The starting design is a 67-residue minibinder against the addiction module toxin RelE from Alcaligenaceae. Its third strand pairs with a strand of the target, while its helix and the following loop lie against a hydrophobic surface. All structures and binding outcomes here are computational predictions, and none has been measured in an experiment.

Target: MIDPLLGIAELPTFSRSADTLMSLTERHDLITYLAEHPKAGDVMEGTGGVRKLRWRRGSQGKSSGVRVIYYFHNELMPLYLLSLYAKGDKANLTQRERNELAGLVNVLVQIGKGKKV

Starting binder: MKIVPVEIYRDGNDLTIDADLDGLSKEEKKRVKEQVKQAKKAMKEFIKEFSKDEKEFKDIKLYILLR

This is the structural model for those sequences.
């Protein structure tokens, strides 16, 4: 209660995937989970703090996991949902996706350090 | 905990915010508006940096978390 997140923001890439992969109820369940456990995802090495969360869609049964790519610095910024993909659709992010994430993360890391444009 | 959906989009040189306040008490509406203001301030630098291309940040969905 004392350290509430400022909010959770979906970037357009995440929103487009979630529109296909999740019901509204499942989306809100994920939001609730990350609000309570913002550090649950593992930090991806070499990304400056991007986290990957393995998460199950509630209505899909046992093999319907998704991978949530997000950035959380602290409660002074929103938690940013960067990307989403279904387990089994890909083993790893594509080169293009990694490049896009690297650009986004660089901006978020600079803001977290207090650097201004 | 209540999840309040908020749309953030560019309107010219500024950000427009459309929060779904339906079903909230007067006190809850006040808290949401305060949190949206703080979130907008925190996100402004991020949005400014990405709006150089302007295509990516036409619409951002934000969730405000009550209690």
């Amino acid at each position: 209660m004392i350290d509430p997140l400022l909010g959770i923001a979906e970037l357009p890439t995440f929103s487009r995937s979630a529109d296909t992969l999740m019901s509204l109820t499942e989306r809100h369940d994920l939001i609730t989970y990350l609000a309570e456990h913002p550090k649950a995802g593992d930090v991806m090495e070499g990304t400056g703090g991007v986290r990957k969360l393995r998460w199950r869609r509630g209505s899909q049964g046992k093999s319907s996991g998704v991978r949530v790519i997000y950035y959380f610095h602290n409660e002074l910024m929103p938690l940013y949902l960067l990307s989403l993909y279904a387990k089994g659709d890909k083993a790893n992010l594509t080169q293009r996706e990694r490049n896009e994430l690297a650009g986004l993360v660089n901006v978020l890391v600079q803001i977290g350090k207090g650097k201004k444009v | 905990m209540k999840i309040v959906p908020v749309e953030i989009y560019r309107d010219g040189n500024d950000l427009t915010i459309d929060a779904d306040l339906d079903g909230l008490s007067k006190e809850e509406k006040k808290r949401v508006k305060e949190q949206v203001k703080q979130a907008k301030k925190a996100m402004k630098e991020f949005i400014k940096e990405f709006s150089k291309d302007e295509k990516e940040f036409k619409d951002i969905k934000l969730y405000i978390l009550l209690r």

Changed residues are always the binder's, and each design is made from and compared with the baseline, the best design so far.

Arg31 to Trp, Lys55 to Glu and Leu66 to Phe give what is expected to be a stronger binder, which becomes the baseline. None of the old side chains had a steady partner. Now Trp31 and Phe66 both cover the target's Ile2 and Pro4, while Glu55 stays free. Burying that nonpolar patch plausibly helps, though the pose also shifts.

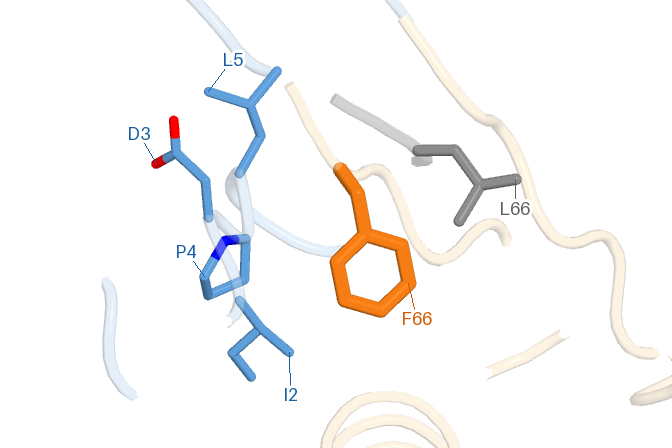
Leu66 to Phe near target Ile2 and Pro4, with the old side chain gray, the new one orange and target residues blue, as in all close-ups. Dashes in these pictures mark polar contacts in a single prediction; some don't hold up in repeat predictions, and the text doesn't count them.

With Lys37 to Trp, Phe50 to Thr and Ile60 to Lys, a much weaker binder is expected. Thr50 gives up phenylalanine's hold on the target's Gly103, Leu104 and Val107, and Lys60 leaves target Leu11 for Pro12. Trp37 only grazes target Ile111, probably too little to replace the lost hydrophobic packing.

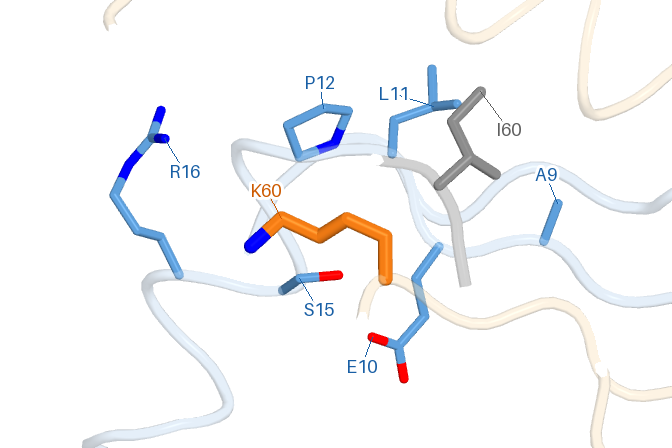
Ile60 to Lys beside target Leu11 and Pro12.

Asp59 to Ile, Lys61 to Glu and Arg67 to Gln leave predicted binding about the same, so the baseline stays. Position 59 still just brushes target Pro12. Glu61 removes a like charge near target Arg27, while Gln67 loses the salt bridge to target Asp3. These effects may be small or may cancel, and both residues keep their backbone hydrogen bonds.

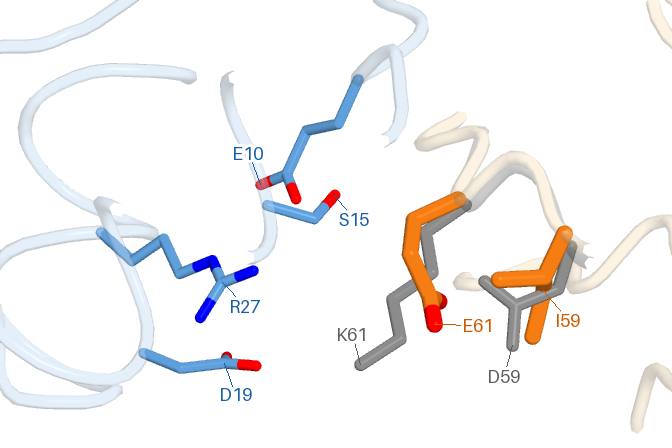
Lys61 to Glu and Asp59 to Ile, with target Glu10, Ser15, Asp19 and Arg27.

Combining Glu28 to Leu, Glu56 to His, Lys61 to Leu and Phe66 to Leu is expected to make a far weaker binder. No reliable pose emerges, so the new contacts are unknown. Losing the Phe66 ring from target Ile2 and Pro4 is one suspect.

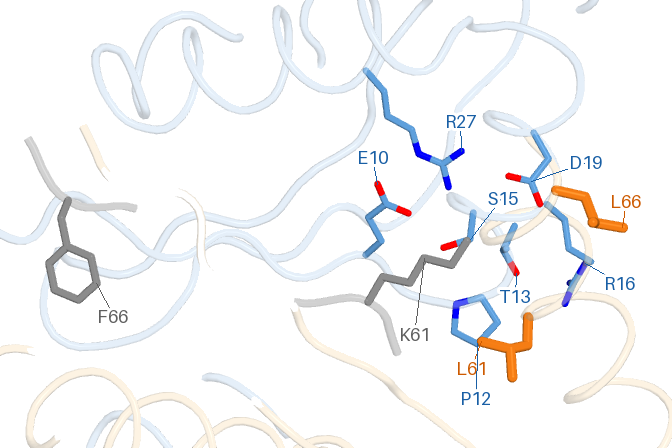
Lys61 to Leu and Phe66 to Leu, overlaid on the earlier pose, with target Glu10, Pro12 and Arg27.

A design with Glu28 to Leu, Leu62 to Val and Leu65 to Val is expected to be a weaker binder. Leu28 adds contact with target Pro4, but the valines reach less far than the leucines. Val62 loses target Pro78, and Val65 stops packing against target Leu5 and Ile31. The strand still pairs, which suggests that side-chain reach matters too.

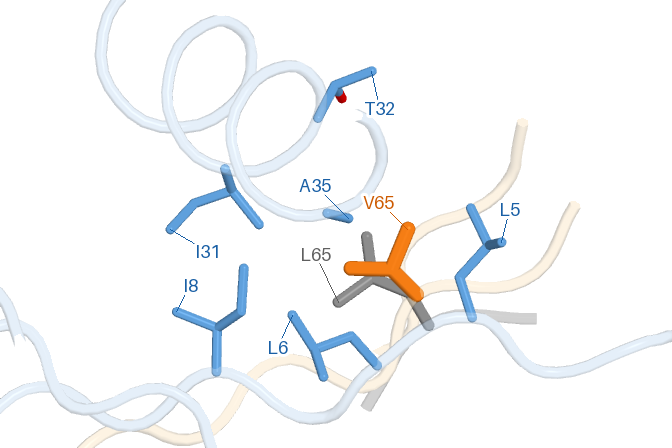
Leu65 to Val among target Leu5, Ile31 and Ala35.

Glu28 to Asp, Phe46 to Val and Phe66 to His yield a much weaker binder in the prediction. Phe46 spanned the target's Leu11, Leu104, Val107 and Leu108, whereas valine reaches only Leu11 and Leu104, probably leaving the pocket underfilled. Asp28 and His66 also abandon target Ile2 for Leu5.

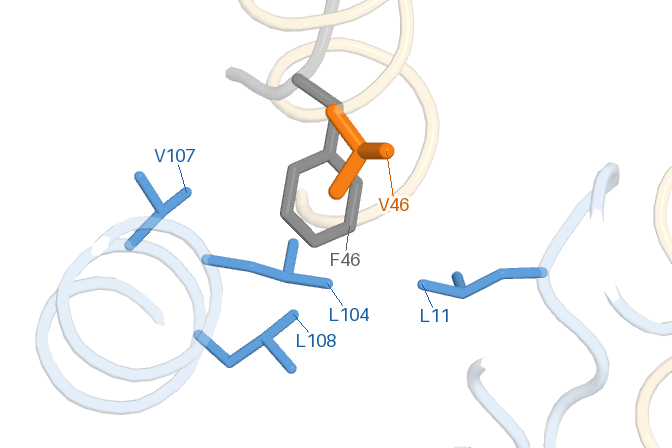
Phe46 to Val, with target Leu11, Leu104, Val107 and Leu108.

From Gln38 to Leu, Glu56 to Lys and Asp59 to His, a stronger binder is expected, and all three carry forward. Leu38 keeps glutamine's contacts with target Met77 and Pro78, offering them a nonpolar surface, and adds Lys115. Lys56, previously a marginal glutamate, forms a salt bridge with target Glu100. Either could help, while His59 remains peripheral.

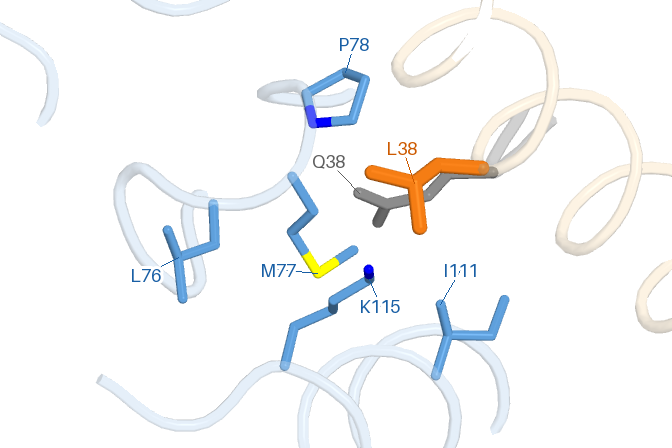
Gln38 to Leu beside target Met77, Pro78 and Lys115.

Ile3 to Met, Leu62 to Glu and Arg67 to Gln make for a weaker expected binder. Met3 settles against target His28 and Ile31, but Glu62 loses target Pro78, and the binder's Leu38 loses its partners too. Gln67 again drops the salt bridge. Since an earlier design tolerated that, the charge at hydrophobic position 62 is the likelier problem.

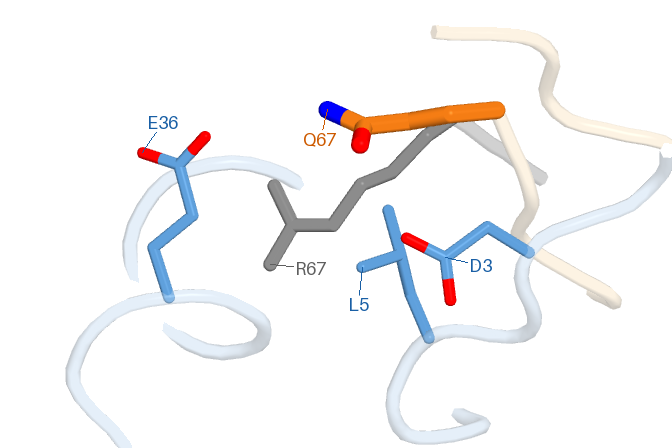
Arg67 to Gln near target Asp3 and Leu5.

The design carrying Glu28 to Val, Glu45 to Met and Phe46 to Ile is expected to be a far weaker binder. Val28 retains target Ile2 and Met45 gains packing on target Val107 and Ile111, but Ile46 falls short of target Leu108. Hydrophobicity alone seems unable to replace the ring's size and shape.

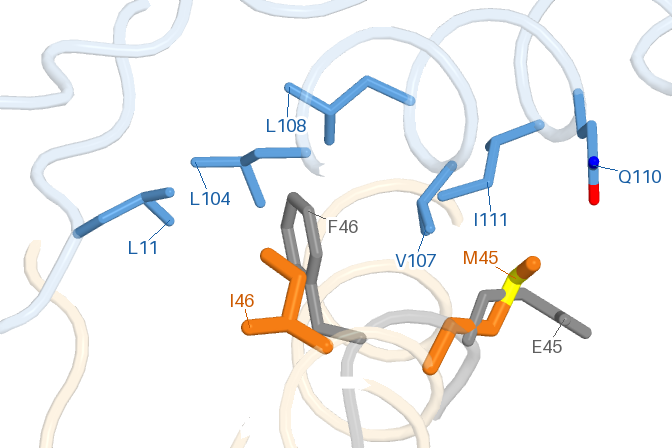
Phe46 to Ile and Glu45 to Met, with target Leu11, Val107, Leu108 and Ile111.

Lys41 to Leu, Glu49 to Lys, Phe50 to Trp and Lys61 to Ile are together expected to produce a stronger binder, the new baseline. Leu41 and Lys49 keep their predecessors' partners, target Ile111 and Val107. The larger Trp50 covers target Val107 as well as Gly103 and Leu104. Ile61 removes the like charge near target Arg27, although glutamate did so earlier without a net gain. Better hydrophobic coverage is a reasonable guess, but no change is isolated.

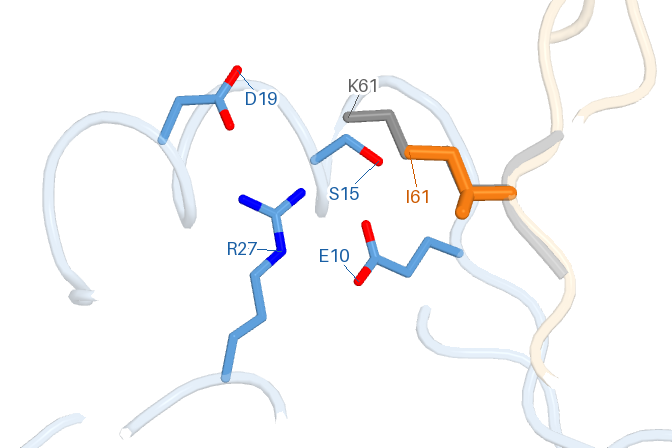
Lys61 to Ile, with target Glu10 and Arg27.

After Glu27 to Asp, Lys44 to Arg and Phe57 to Tyr, expected binding hardly moves, and the baseline holds. Asp27 loses a hydrogen bond to the backbone of target Met1. Tyr57 adds one to target Glu100 while keeping a ring on Leu104. Position 44 has no steady partner either way.

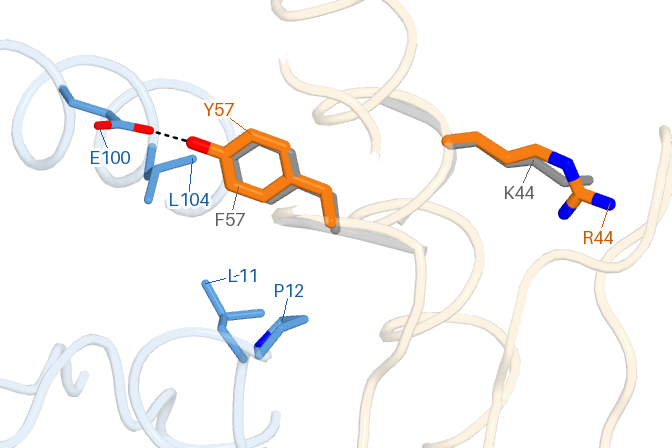
Phe57 to Tyr and Lys44 to Arg, with target Glu100 and Leu104.

Lys37 to Gln, Ala42 to Phe, Lys56 to Ala and His59 to Phe are expected to give a weaker binder. Ala42 touched just target Tyr80, whereas Phe42 pushes into the pocket, and the binder's Phe46 loses target Leu11 and Leu108. The rings apparently compete for space. Phe59 gains packing on target Pro12 and Ser15, while positions 37 and 56 contribute little contact.

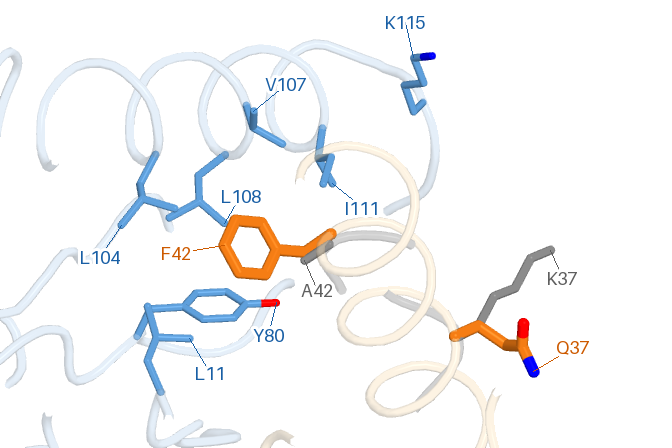
Ala42 to Phe and Lys37 to Gln, with target Leu11, Tyr80 and Leu108.

For Glu27 to Ile, Gln35 to Tyr, Leu41 to Tyr and Lys56 to His, the expectation is a weaker binder. Tyr35 trades a hydrogen bond to target Leu76's backbone for bonds to Gly7 and Glu75, plus new packing. Ile27 loses its hydrogen bond, Tyr41 stays on target Ile111, and His56 has no partner. The binder's Glu28 and Trp31 come off target Ile2, which may offset the gains.

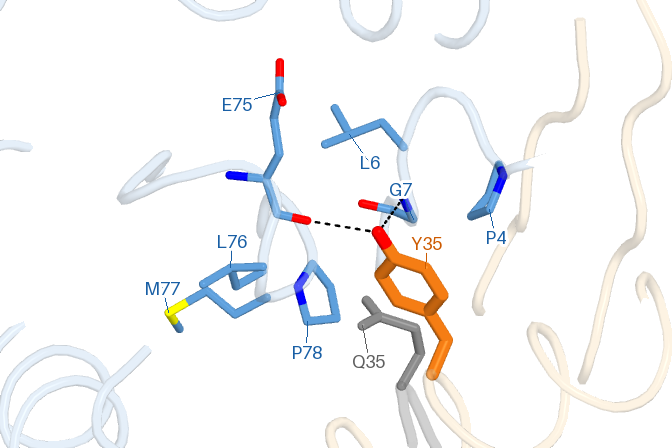
Gln35 to Tyr near target Gly7, Glu75, Leu76 and Pro78.

Ser25 to Asn, Glu27 to Gly, Phe46 to Asn and Leu65 to Phe are expected to leave a much weaker binder. Asn25 remains marginal and Gly27 loses the bond to target Met1. Phe65 extends to target Ile8, Thr32 and Ala35, but polar Asn46 leaves the hydrophobic pocket altogether, probably the larger effect.

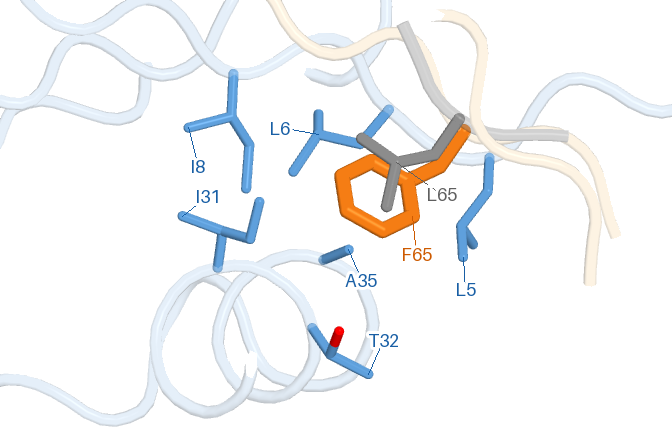
Leu65 to Phe among target Leu5, Ile8, Ile31, Thr32 and Ala35.

With Glu45 to Met, Lys49 to Arg and Ile61 to Val, the binder is expected to be about equally strong, and the baseline is kept. Met45 adds target Gln110 and Ile111, Arg49 swaps packing on target Val107 for a hydrogen bond to Gly103's backbone, and Val61 still pairs with target Glu10. These positions appear forgiving.

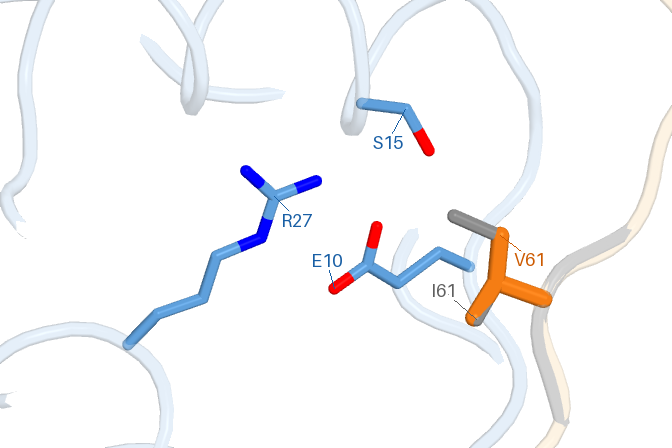
Ile61 to Val beside target Glu10.

Leu41 to Tyr, Glu55 to Trp, Phe57 to Val and Lys58 to Leu result in a weaker expected binder. Tyr41 keeps target Ile111, and Trp55 and Leu58 now rest on target Pro12. Val57, however, loses target Leu104, which both phenylalanine and tyrosine reach. Packing on Pro12 seems a poor exchange.

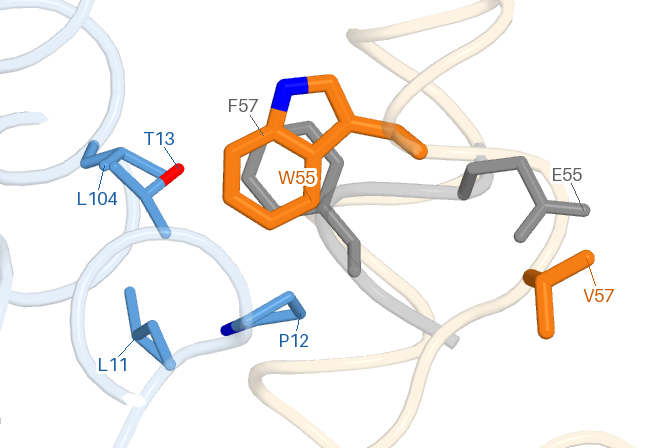
Glu55 to Trp and Phe57 to Val, with target Pro12 and Leu104.

Glu28 to Tyr, Leu41 to Arg and Leu62 to Val are expected to make a far weaker binder. Tyr28 adds target Leu5 and Arg41 approaches the like-charged target Lys115, while Val62 again loses target Pro78. The binder's Phe46 also slips off target Val107 and Leu108, suggesting disruption beyond the changed sites.

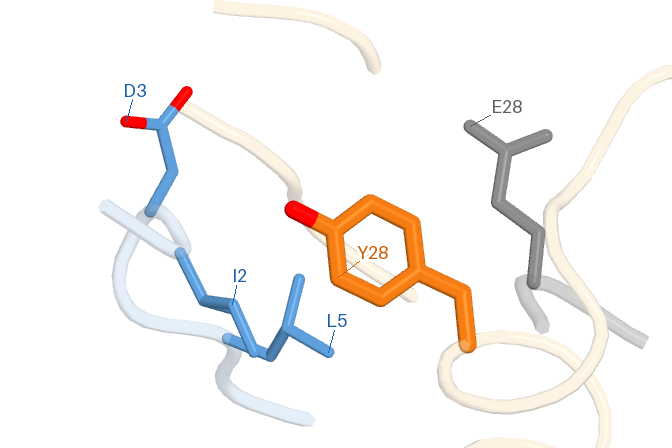
Glu28 to Tyr near target Ile2 and Leu5.

From Met1 to Leu, Phe46 to Gln and Leu65 to Ile, a much weaker binder is expected. Leu1 moves from target Leu5 and Thr32 to Glu36, and Ile65 trades target Ile31 for Ile8 and Ala35. Gln46 hydrogen-bonds to target Thr13 and Leu82's backbone but leaves Leu104, Val107 and Leu108. Polar bonds apparently cannot replace that burial.

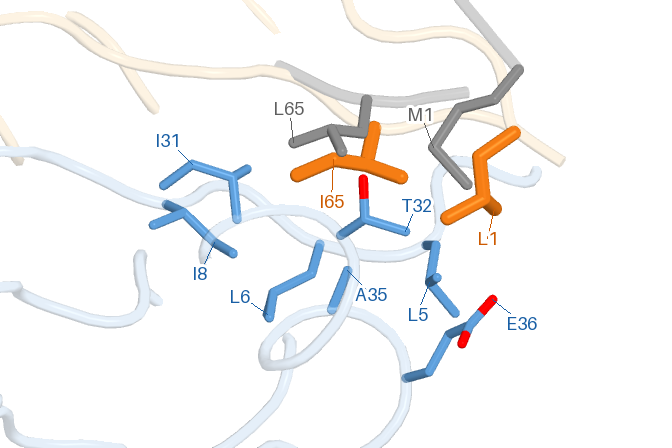
Leu65 to Ile and Met1 to Leu, with target Leu5, Ile31, Ala35 and Glu36.

The best design overall is the baseline that introduced Leu41, Lys49, Trp50 and Ile61, on top of Trp31, Leu38, Glu55, Lys56, His59 and Phe66. It is expected to be a far stronger binder than the start, with a confidently modelled interface.

Final binder: MKIVPVEIYRDGNDLTIDADLDGLSKEEKKWVKEQVKLAKLAMKEFIKKWSKDEEKFKHIILYILFR

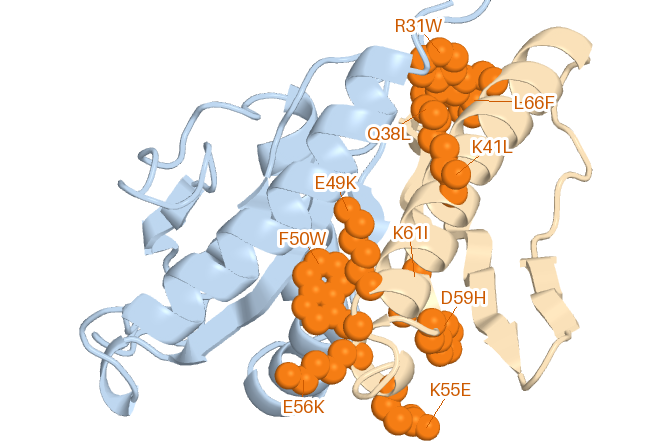
The final complex, with the target pale blue, the binder pale orange and side chains that differ from the start as orange spheres.

For this target, the predictions favor a paired strand flanked by well-fitted hydrophobic side chains. Binder residues 61, 63, 65 and 67 make backbone bonds to target Glu10, Ile8, Leu5 and Asp3. Phe46 fills the pocket at target Leu11, Leu104, Val107 and Leu108, and every design replacing it is predicted to bind far more weakly. Around it, the predictions favor aromatics at 50 and 57, a small residue at 42 and nonpolar ones at 41 and 60. They also favor Leu38 and Leu62 on target Pro78, Leu65 on target Leu5 and Ile31, and Trp31 and Phe66 at the target's N-terminal patch. Every design replacing Glu28 also fares worse, though never with that change alone.

Since changes come in groups, these preferences are inferences. They argue against shortening the leucines, putting polar groups on the hydrophobic patches, or adding bulk that displaces existing packing. Positions 44, 45, 49 and 61 look like the safer places to vary.